# Designing a minibinder against a DUF6673 domain-containing protein

The target is a DUF6673 domain-containing protein.

Target sequence: MQINGVTLNFSFFDPDFEEGKKAYLKELEEISKLGDTGTEPDAIRQQCDTVKHLFDVTFGEGTGEKVCGTGHDHLLCLEAYEALLNEQIRQCERYRAVKERLGMKGTE

Starting binder sequence: NNAGRPSIFMRRFFMVVAERLSPEVRELAERIKELSVNSPEIQEAFRKFLEYASGPDHTEEELARKAKAILERAAQ

A model of the two together, with the target as the first chain:
């Protein structure tokens, strides 16, 4: 996938990406439990730092800044977050479709 | 702050997932979302539902069944 000119080549179904996948899912679970912090400037900075941290634990330190920029642009950070979520779902849909075509059991 | 409201991350997660749901399952999920605002228990169930819906191992029937179970639990 590509976000802001940054290419991220990965697969949630690649065993060489297992650590990144585990970190992503764990972090996504933690941030989904957060309460609403509003739209004040400090809340926006925290939300942006949260997105950057998600990319860093998933792909390695520094990835969040490459994808979101060095500042706290809320639009860029939210778009990056949604792009990563969409890619997860897209890969999961593709994997399920392949399993169905090959006659594999889809329950796990 | 707006305690009791889901975070922007949870709202965006739902929006992304909802675009991939059938109309039936999407309607059930919208009802769960509405009930979750004032119930931490339903909010946790909704969060787990979205994790499942975003994963690779479900069918449309399983999504509908899980969504209906959450709604029944919310009615108690």
């Amino acid at each position: 996938m590509q976000i802001n000119g940054v290419t991220l080549n990965f697969s949630f179904f690649d065993p060489d990406f297992e650590e990144g996948k585990k970190a992503y899912l764990k972090e996504l679970e933690e941030i989904s439990k957060l309460g609403d912090t509003g739209t004040e400037p400090d809340a926006i900075r925290q939300q942006c730092d949260t997105v950057k941290h998600l990319f860093d634990v998933t792909f390695g330190e520094g990835t969040g800044e490459k994808v979101c920029g060095t500042g706290h642009d809320h639009l860029l950070c939210l778009e990056a977050y949604e792009a990563l979520l969409n890619e997860q779902i897209r890969q999961c849909e593709r994997y399920r479709a392949v399993k169905e075509r090959l006659g594999m059991k889809g329950t796990e | 702050n707006n305690a009791g409201r889901p975070s922007i991350f949870m709202r965006r997660f739902f929006m992304v997932v909802a675009e991939r749901l059938s109309p039936e399952v999407r309607e059930l999920a919208e009802r769960i979302k509405e009930l979750s605002v004032n119930s931490p228990e339903i909010q946790e169930a909704f969060r787990k539902f979205l994790e499942y819906a975003s994963g690779p191992d479900h069918t449309e029937e399983e999504l509908a069944r899980k969504a209906k179970a959450i709604l029944e639990r919310a009615a108690q």

All structures and outcomes here are computed predictions, and none has been measured in an experiment.

## F13S

Q: Does F13S, in the binder's first helix, bring about stronger predicted binding than that of the starting design?

A: No, predicted binding weakens sharply, so we keep the starting design. Binder F13 rests against target L85, and a small, polar serine probably cannot cover that hydrophobic surface. The variant cannot be placed reliably on the target, so its own contacts are unknown.

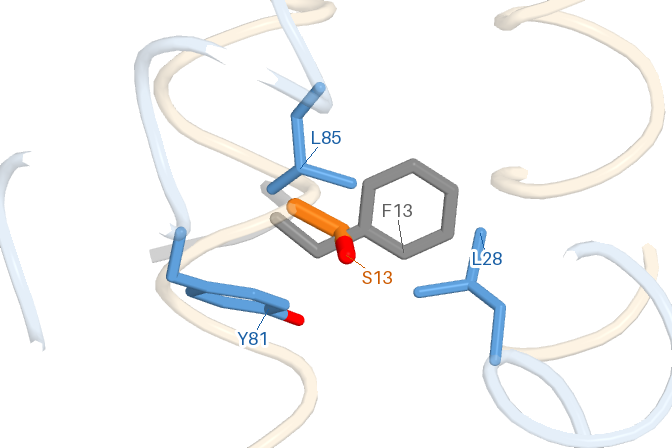
F13S laid onto the earlier design's pose, with the old side chain in gray, the new one in orange and target L28, Y81 and L85 in blue. The close-ups each come from a single predicted structure, whose polar contacts are dashed; the text counts only contacts that most of the models share.

## R12I/R47K

Q: If we swap in R12I/R47K, in helices 1 and 3, does the binder hold onto the target any differently?

A: Yes, it is predicted to hold on better, and this becomes the best design so far. Binder R12 lies against target Y81 and forms a salt bridge with E82. Isoleucine gives up the bridge, still touches both residues and adds target L78, suggesting that this patch suits a nonpolar side chain.

Binder R47 pairs with target E29 but sits near the like-charged K33, whereas K47 hydrogen-bonds to the backbone of target S32. Elsewhere, binder M10 gains target S32 and V16 gains I89, while binder R5 and S7 lose hydrogen bonds to the target backbone. Better packing or less repulsion could explain the gain, but neither replacement is tested alone.

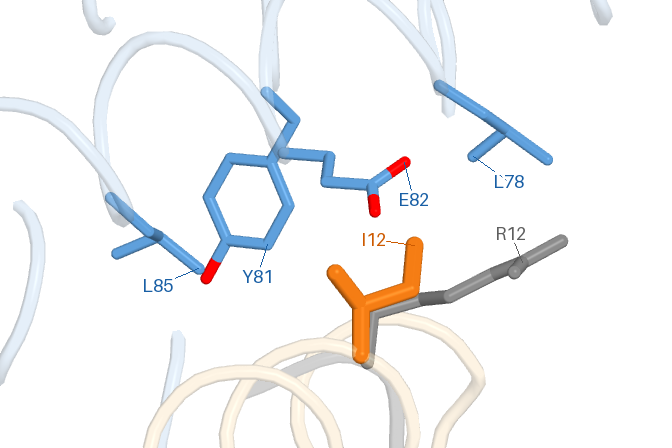
R12I with target L78, Y81, E82 and L85.

## S54I

Q: What's the binding outcome of S54I, at the end of the binder's third helix?

A: No meaningful shift is predicted, and S54 stays. Serine touches target I89, while isoleucine reaches both Q88 and I89. The extra hydrophobic bulk apparently adds little here.

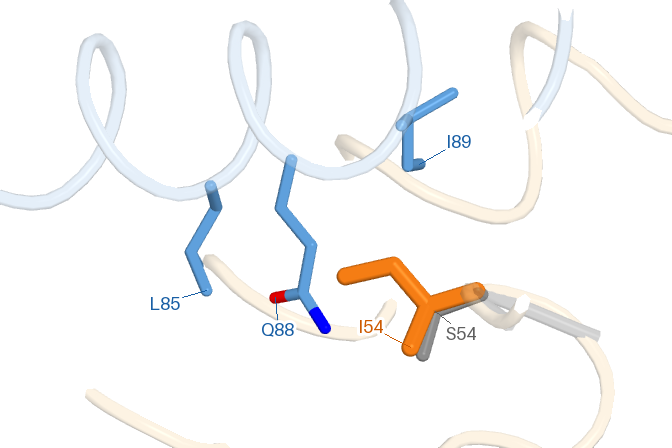
S54I with target L85, Q88 and I89.

## R20K

Q: Will R20K, in helix 1, let the binder engage the target more strongly?

A: No, it is expected to engage about as strongly, so R20 remains. Arginine lies along target I89 and forms a salt bridge with E93. Lysine keeps the charge but merely touches E93, which suggests that the bridge contributes little.

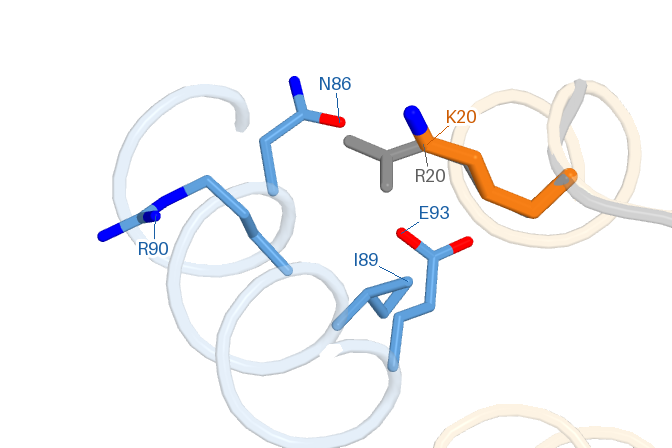
R20K with target N86, I89, R90 and E93.

## I8H

Q: Does I8H, early in the binder's first helix, bring about stronger binding than that of the best design so far?

A: No, modelled binding weakens, and we keep I8. Isoleucine nestles against target Q47 and L78. Histidine hydrogen-bonds to Q47 but loses L78, and a polar bond that must compete with water may be poor payment for that hydrophobic contact.

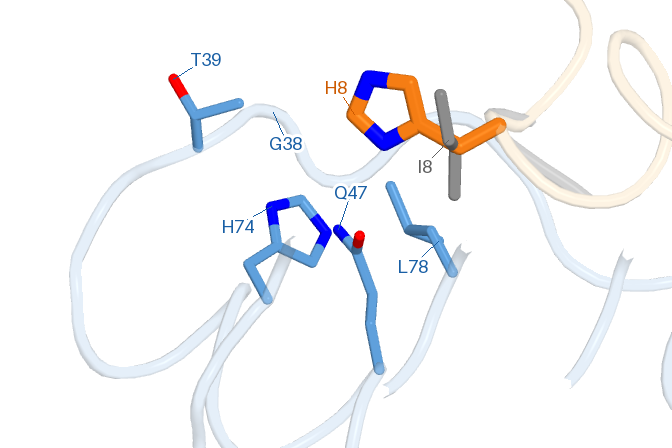
I8H with target residues including Q47, H74 and L78.

## R20H

Q: If we put R20H into helix 1, does the binder hold onto the target any differently?

A: Not really; the predicted hold is much as before, and R20 stays. Histidine keeps contact with target I89 and E93, exchanging the salt bridge for hydrogen bonds to N86 and E93. With arginine, lysine and histidine faring alike, this position seems to accept several polar arrangements.

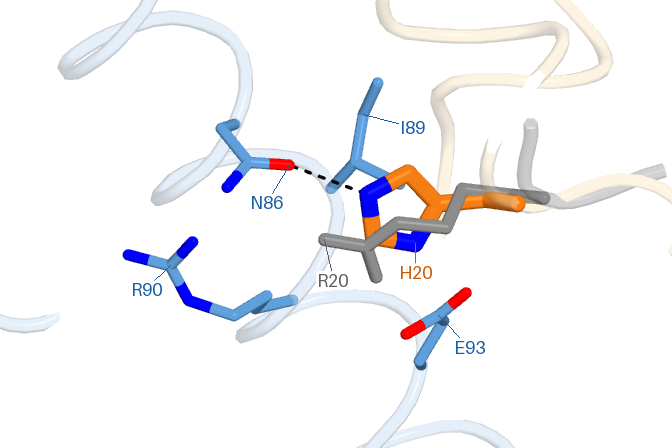
R20H with target N86, I89, R90 and E93.

## D57W

Q: What's the binding outcome of D57W, in the binder's loop after helix 3?

A: A reduction in predicted binding, so D57 is retained. Aspartate forms a salt bridge with target K99. Tryptophan spreads across target Y95, K99, T107 and E108 but cannot pair with the lysine's charge. On this largely polar surface, matching charge seems to matter more than covering area.

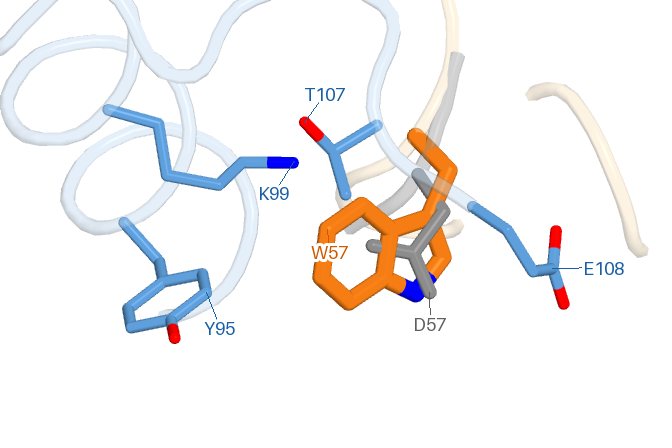
D57W with target Y95, K99, T107 and E108.

## H58M

Q: Will H58M, in the same loop, let the binder engage the target more strongly?

A: No, computed binding is about as strong, and H58 stays. Histidine both touches and hydrogen-bonds to target R96, while methionine only touches it. Binder V16 also loses target I89. Neither loss appears costly.

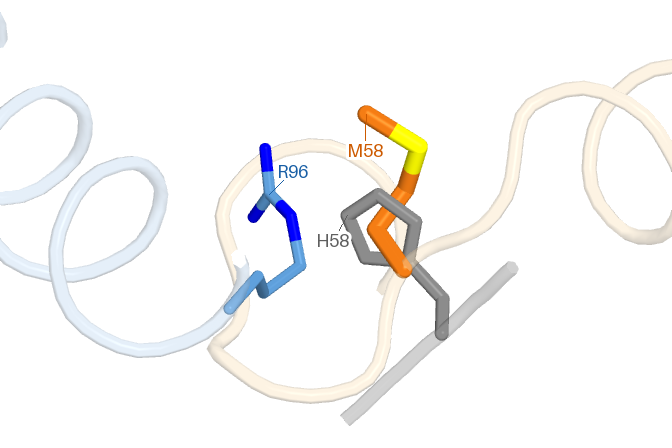
H58M with target R96.

## F9Y/I12W

Q: Does F9Y/I12W, in the binder's first helix, give stronger binding than the best design so far?

A: No, predicted binding weakens greatly, and both replacements are dropped. Binder F9 sits in a largely nonpolar pocket of target I31, L34, Q47, T50, V51 and Y81. Tyrosine loses the packing against Q47, V51 and Y81, although its backbone hydrogen-bonds to Y81. Binder W12 keeps target L78 and Y81 but loses E82.

Binder I8 also comes away from target Q47 and L78, and binder K47 trades its bond to target S32 for a salt bridge with E29. An awkwardly buried hydroxyl, a bulky tryptophan or both may unseat the helix; this variant cannot tell us which.

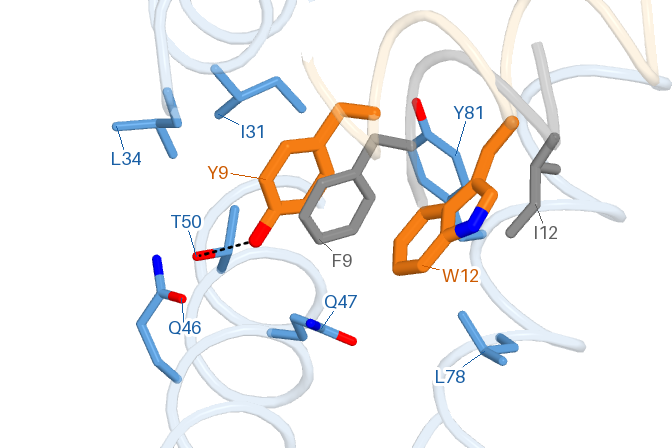
F9Y/I12W with target residues including I31, L34, Q47, T50, L78 and Y81.

## R5N

Q: If we swap in R5N, in the loop before helix 1, does the binder's hold change?

A: Not really; the modelled hold is about the same, and we keep R5. Arginine forms a salt bridge with target D36, and neutral asparagine stays in contact without one. This charge pair seems dispensable.

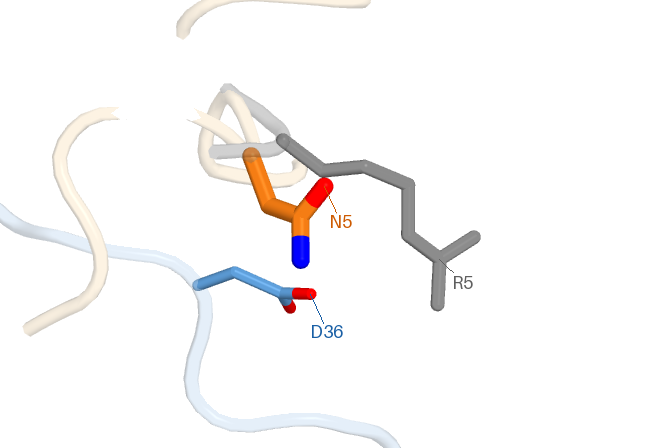
R5N with target D36.

## G55L/H58D

Q: What happens to binding with G55L/H58D, in the binder's loop after helix 3?

A: A large reduction is predicted, so neither replacement is kept. The backbone of binder G55 hydrogen-bonds to target R96, whereas leucine only grazes L25, Q88, C92 and R96. Binder D58 bonds to R96 through its backbone in place of histidine's side-chain contacts, and binder D57 loses its bridge to target K99.

Binder E51 no longer sits near the like-charged target E29, but any relief is outweighed. Glycine permits backbone shapes that leucine resists, so the loop may be distorted, though H58D could also contribute.

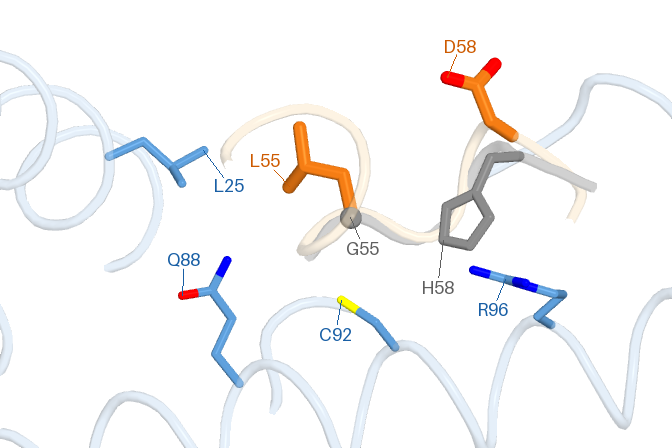
G55L/H58D with target L25, Q88, C92 and R96.

## M15I

Q: Will M15I, in helix 1, let the binder engage the target more strongly?

A: No, about as strongly in the prediction, so M15 remains. Methionine only brushes target E82, and isoleucine makes no lasting contact. The position probably lies too far toward the edge of the interface to matter much.

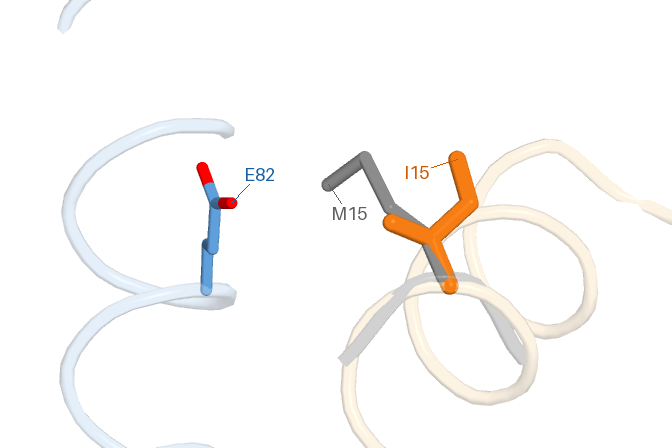
M15I with target E82.

## R5H/D57I

Q: Does R5H/D57I, which alters two binder loops, bring about stronger binding than that of the best design so far?

A: No, computed binding weakens, and the variant is set aside. Binder H5 loses arginine's salt bridge and scarcely reaches target D36. Binder I57 touches target T107 and E108 but gives up the bridge to K99. The results for R5N and D57W make position 57 the likelier cause, although D57I is not tested alone.

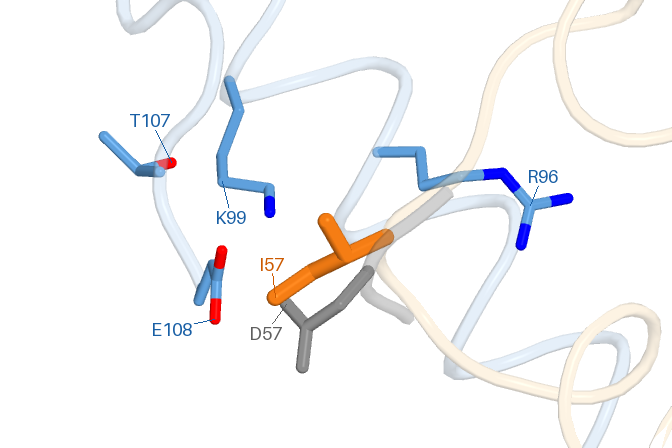
D57I with target R96, K99, T107 and E108.

## H58F

Q: If we swap in H58F, in the loop after helix 3, does the binder hold on any differently?

A: Not really; it is predicted to hold much as before, and H58 stays. Phenylalanine leans on target R96 without histidine's hydrogen bond. As with methionine, that side-chain bond appears unnecessary.

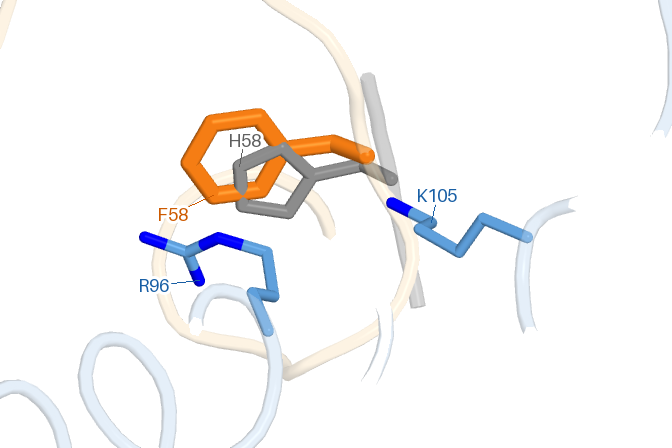
H58F with target R96 and K105.

## P6N/G55L

Q: What's the binding outcome of P6N/G55L, in the binder's loops before helix 1 and after helix 3?

A: A steep reduction in predicted binding, so both are discarded. Proline and asparagine alike only skim target D36. Binder L55 loses glycine's backbone bond to target R96 and finds no stable partner, while binder P56 loses its backbone bond to target K99. Two poor variants now share G55L, which points toward a need for glycine, but removing proline could also loosen the other loop.

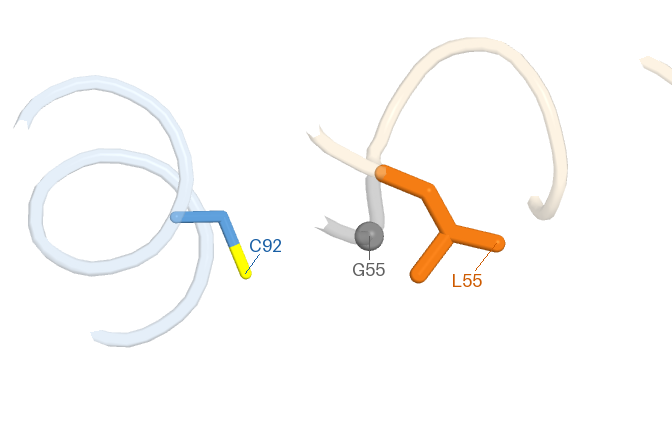
G55L with target C92.

## I42F

Q: Will I42F, in helix 3, let the binder engage the target more strongly?

A: Yes, it is predicted to engage more strongly, and this becomes the best design so far. Isoleucine has no persistent target contact, and phenylalanine only brushes target S32, so direct contact does not explain the gain.

Elsewhere, binder R5 and S7 gain backbone-to-backbone hydrogen bonds with target D36 and L34, respectively, and S7 settles against L34. Binder I8, F9 and I12 lose touch with target Q47, L34 and L78, respectively. The larger ring may subtly change how the binder sits.

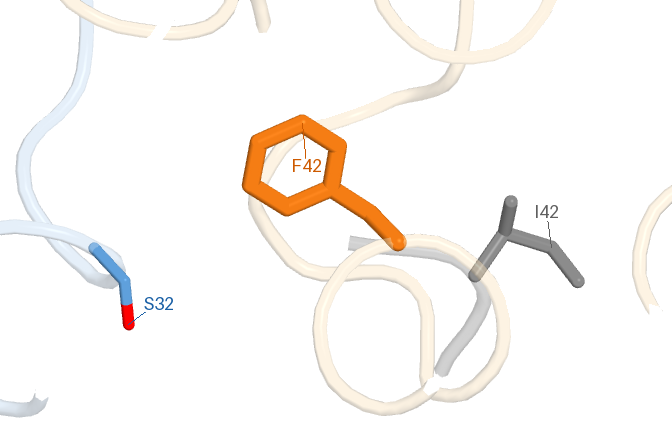
I42F with target S32, the old binder laid onto the new pose.

## R5Y/F9W

Q: Does R5Y/F9W, in the binder's opening loop and first helix, give stronger binding than the best design so far?

A: No; predicted binding roughly matches it, and neither replacement is carried forward. Binder Y5 keeps the backbone bond to target D36 and also rests against that residue. Binder W9 stays in the pocket, losing target I31 but adding C77, L78 and a hydrogen bond to the backbone of Q47.

Among other shifts, binder I8 trades target L78 for Q47, and binder S54 loses a hydrogen bond to target Q88. The pocket seems able to take a larger ring, with gains and losses perhaps cancelling.

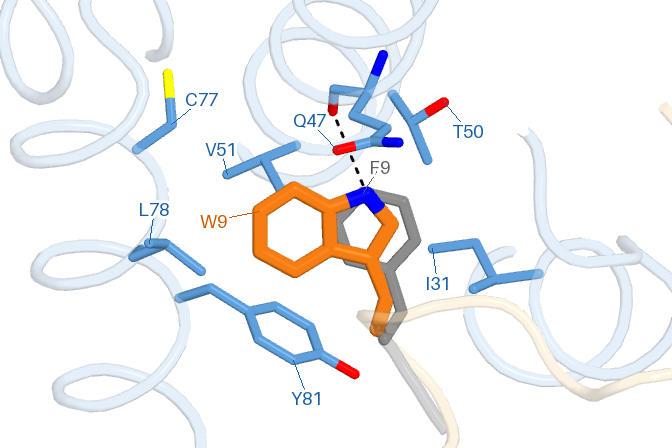
F9W with target I31, Q47, T50, V51, C77, L78 and Y81.

## F13R/G55S

Q: If we swap in F13R/G55S, in helix 1 and the loop after helix 3, does the binder hold on any differently?

A: Yes, its predicted hold is far weaker, and neither replacement is kept. Binder R13 still touches target L85, but brings a charge to a hydrophobic patch. Binder S55 loses glycine's backbone bond and makes only glancing contact with target C92 and R96. The contact shifts seen elsewhere with I42F also reverse. Both positions feature in earlier large losses, so either replacement could be responsible.

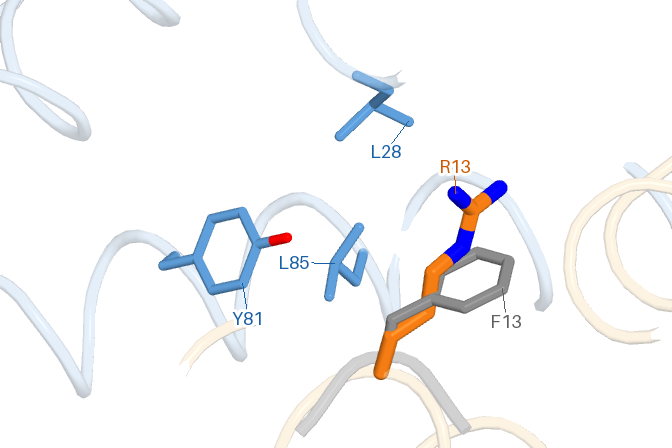
F13R with target L28, Y81 and L85.

## The final design: R12I/I42F/R47K

The best design overall carries R12I/I42F/R47K. It is predicted to bind far better than the starting design, and its interface is modelled with confidence.

Final binder sequence: NNAGRPSIFMRIFFMVVAERLSPEVRELAERIKELSVNSPEFQEAFKKFLEYASGPDHTEEELARKAKAILERAAQ

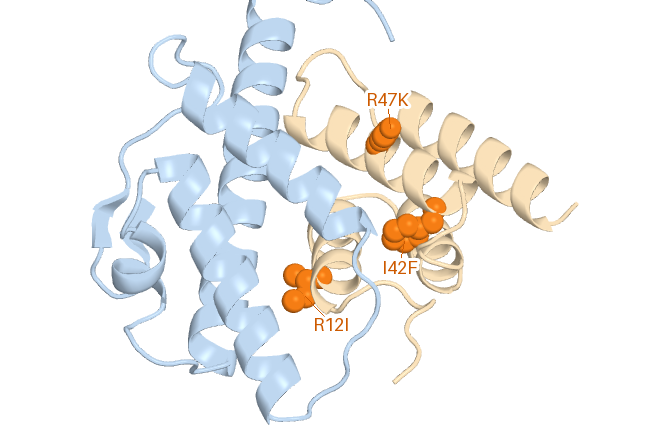
The final complex, with the target in pale blue, the binder in pale orange and the side chains changed by R12I/I42F/R47K as orange spheres.

## What this target wants from a binder

The predictions favor a hydrophobic face on helix 1. Binder I8 meets target L78, F9 fills the pocket around target I31, T50, V51 and Y81, and F13 covers target L85. Tryptophan at position 9 is tolerated alongside R5Y. Isoleucine at 12, against target Y81, is favored together with lysine at 47, which pairs with target E29 in the final model. Phenylalanine at 42 helps, probably indirectly.

In the loop after helix 3, the predictions favor glycine at 55, whose backbone bonds to target R96, and aspartate at 57, opposite target K99. Binder positions 5, 15, 20, 54 and 58 accept the single replacements tried with little change.

They disfavor polar side chains at binder positions 8 and 13, hydrophobic ones at 57, and the F9Y/I12W combination. Replacing G55 also looks risky: every variant that does so has far weaker predicted binding, although each carries a second replacement.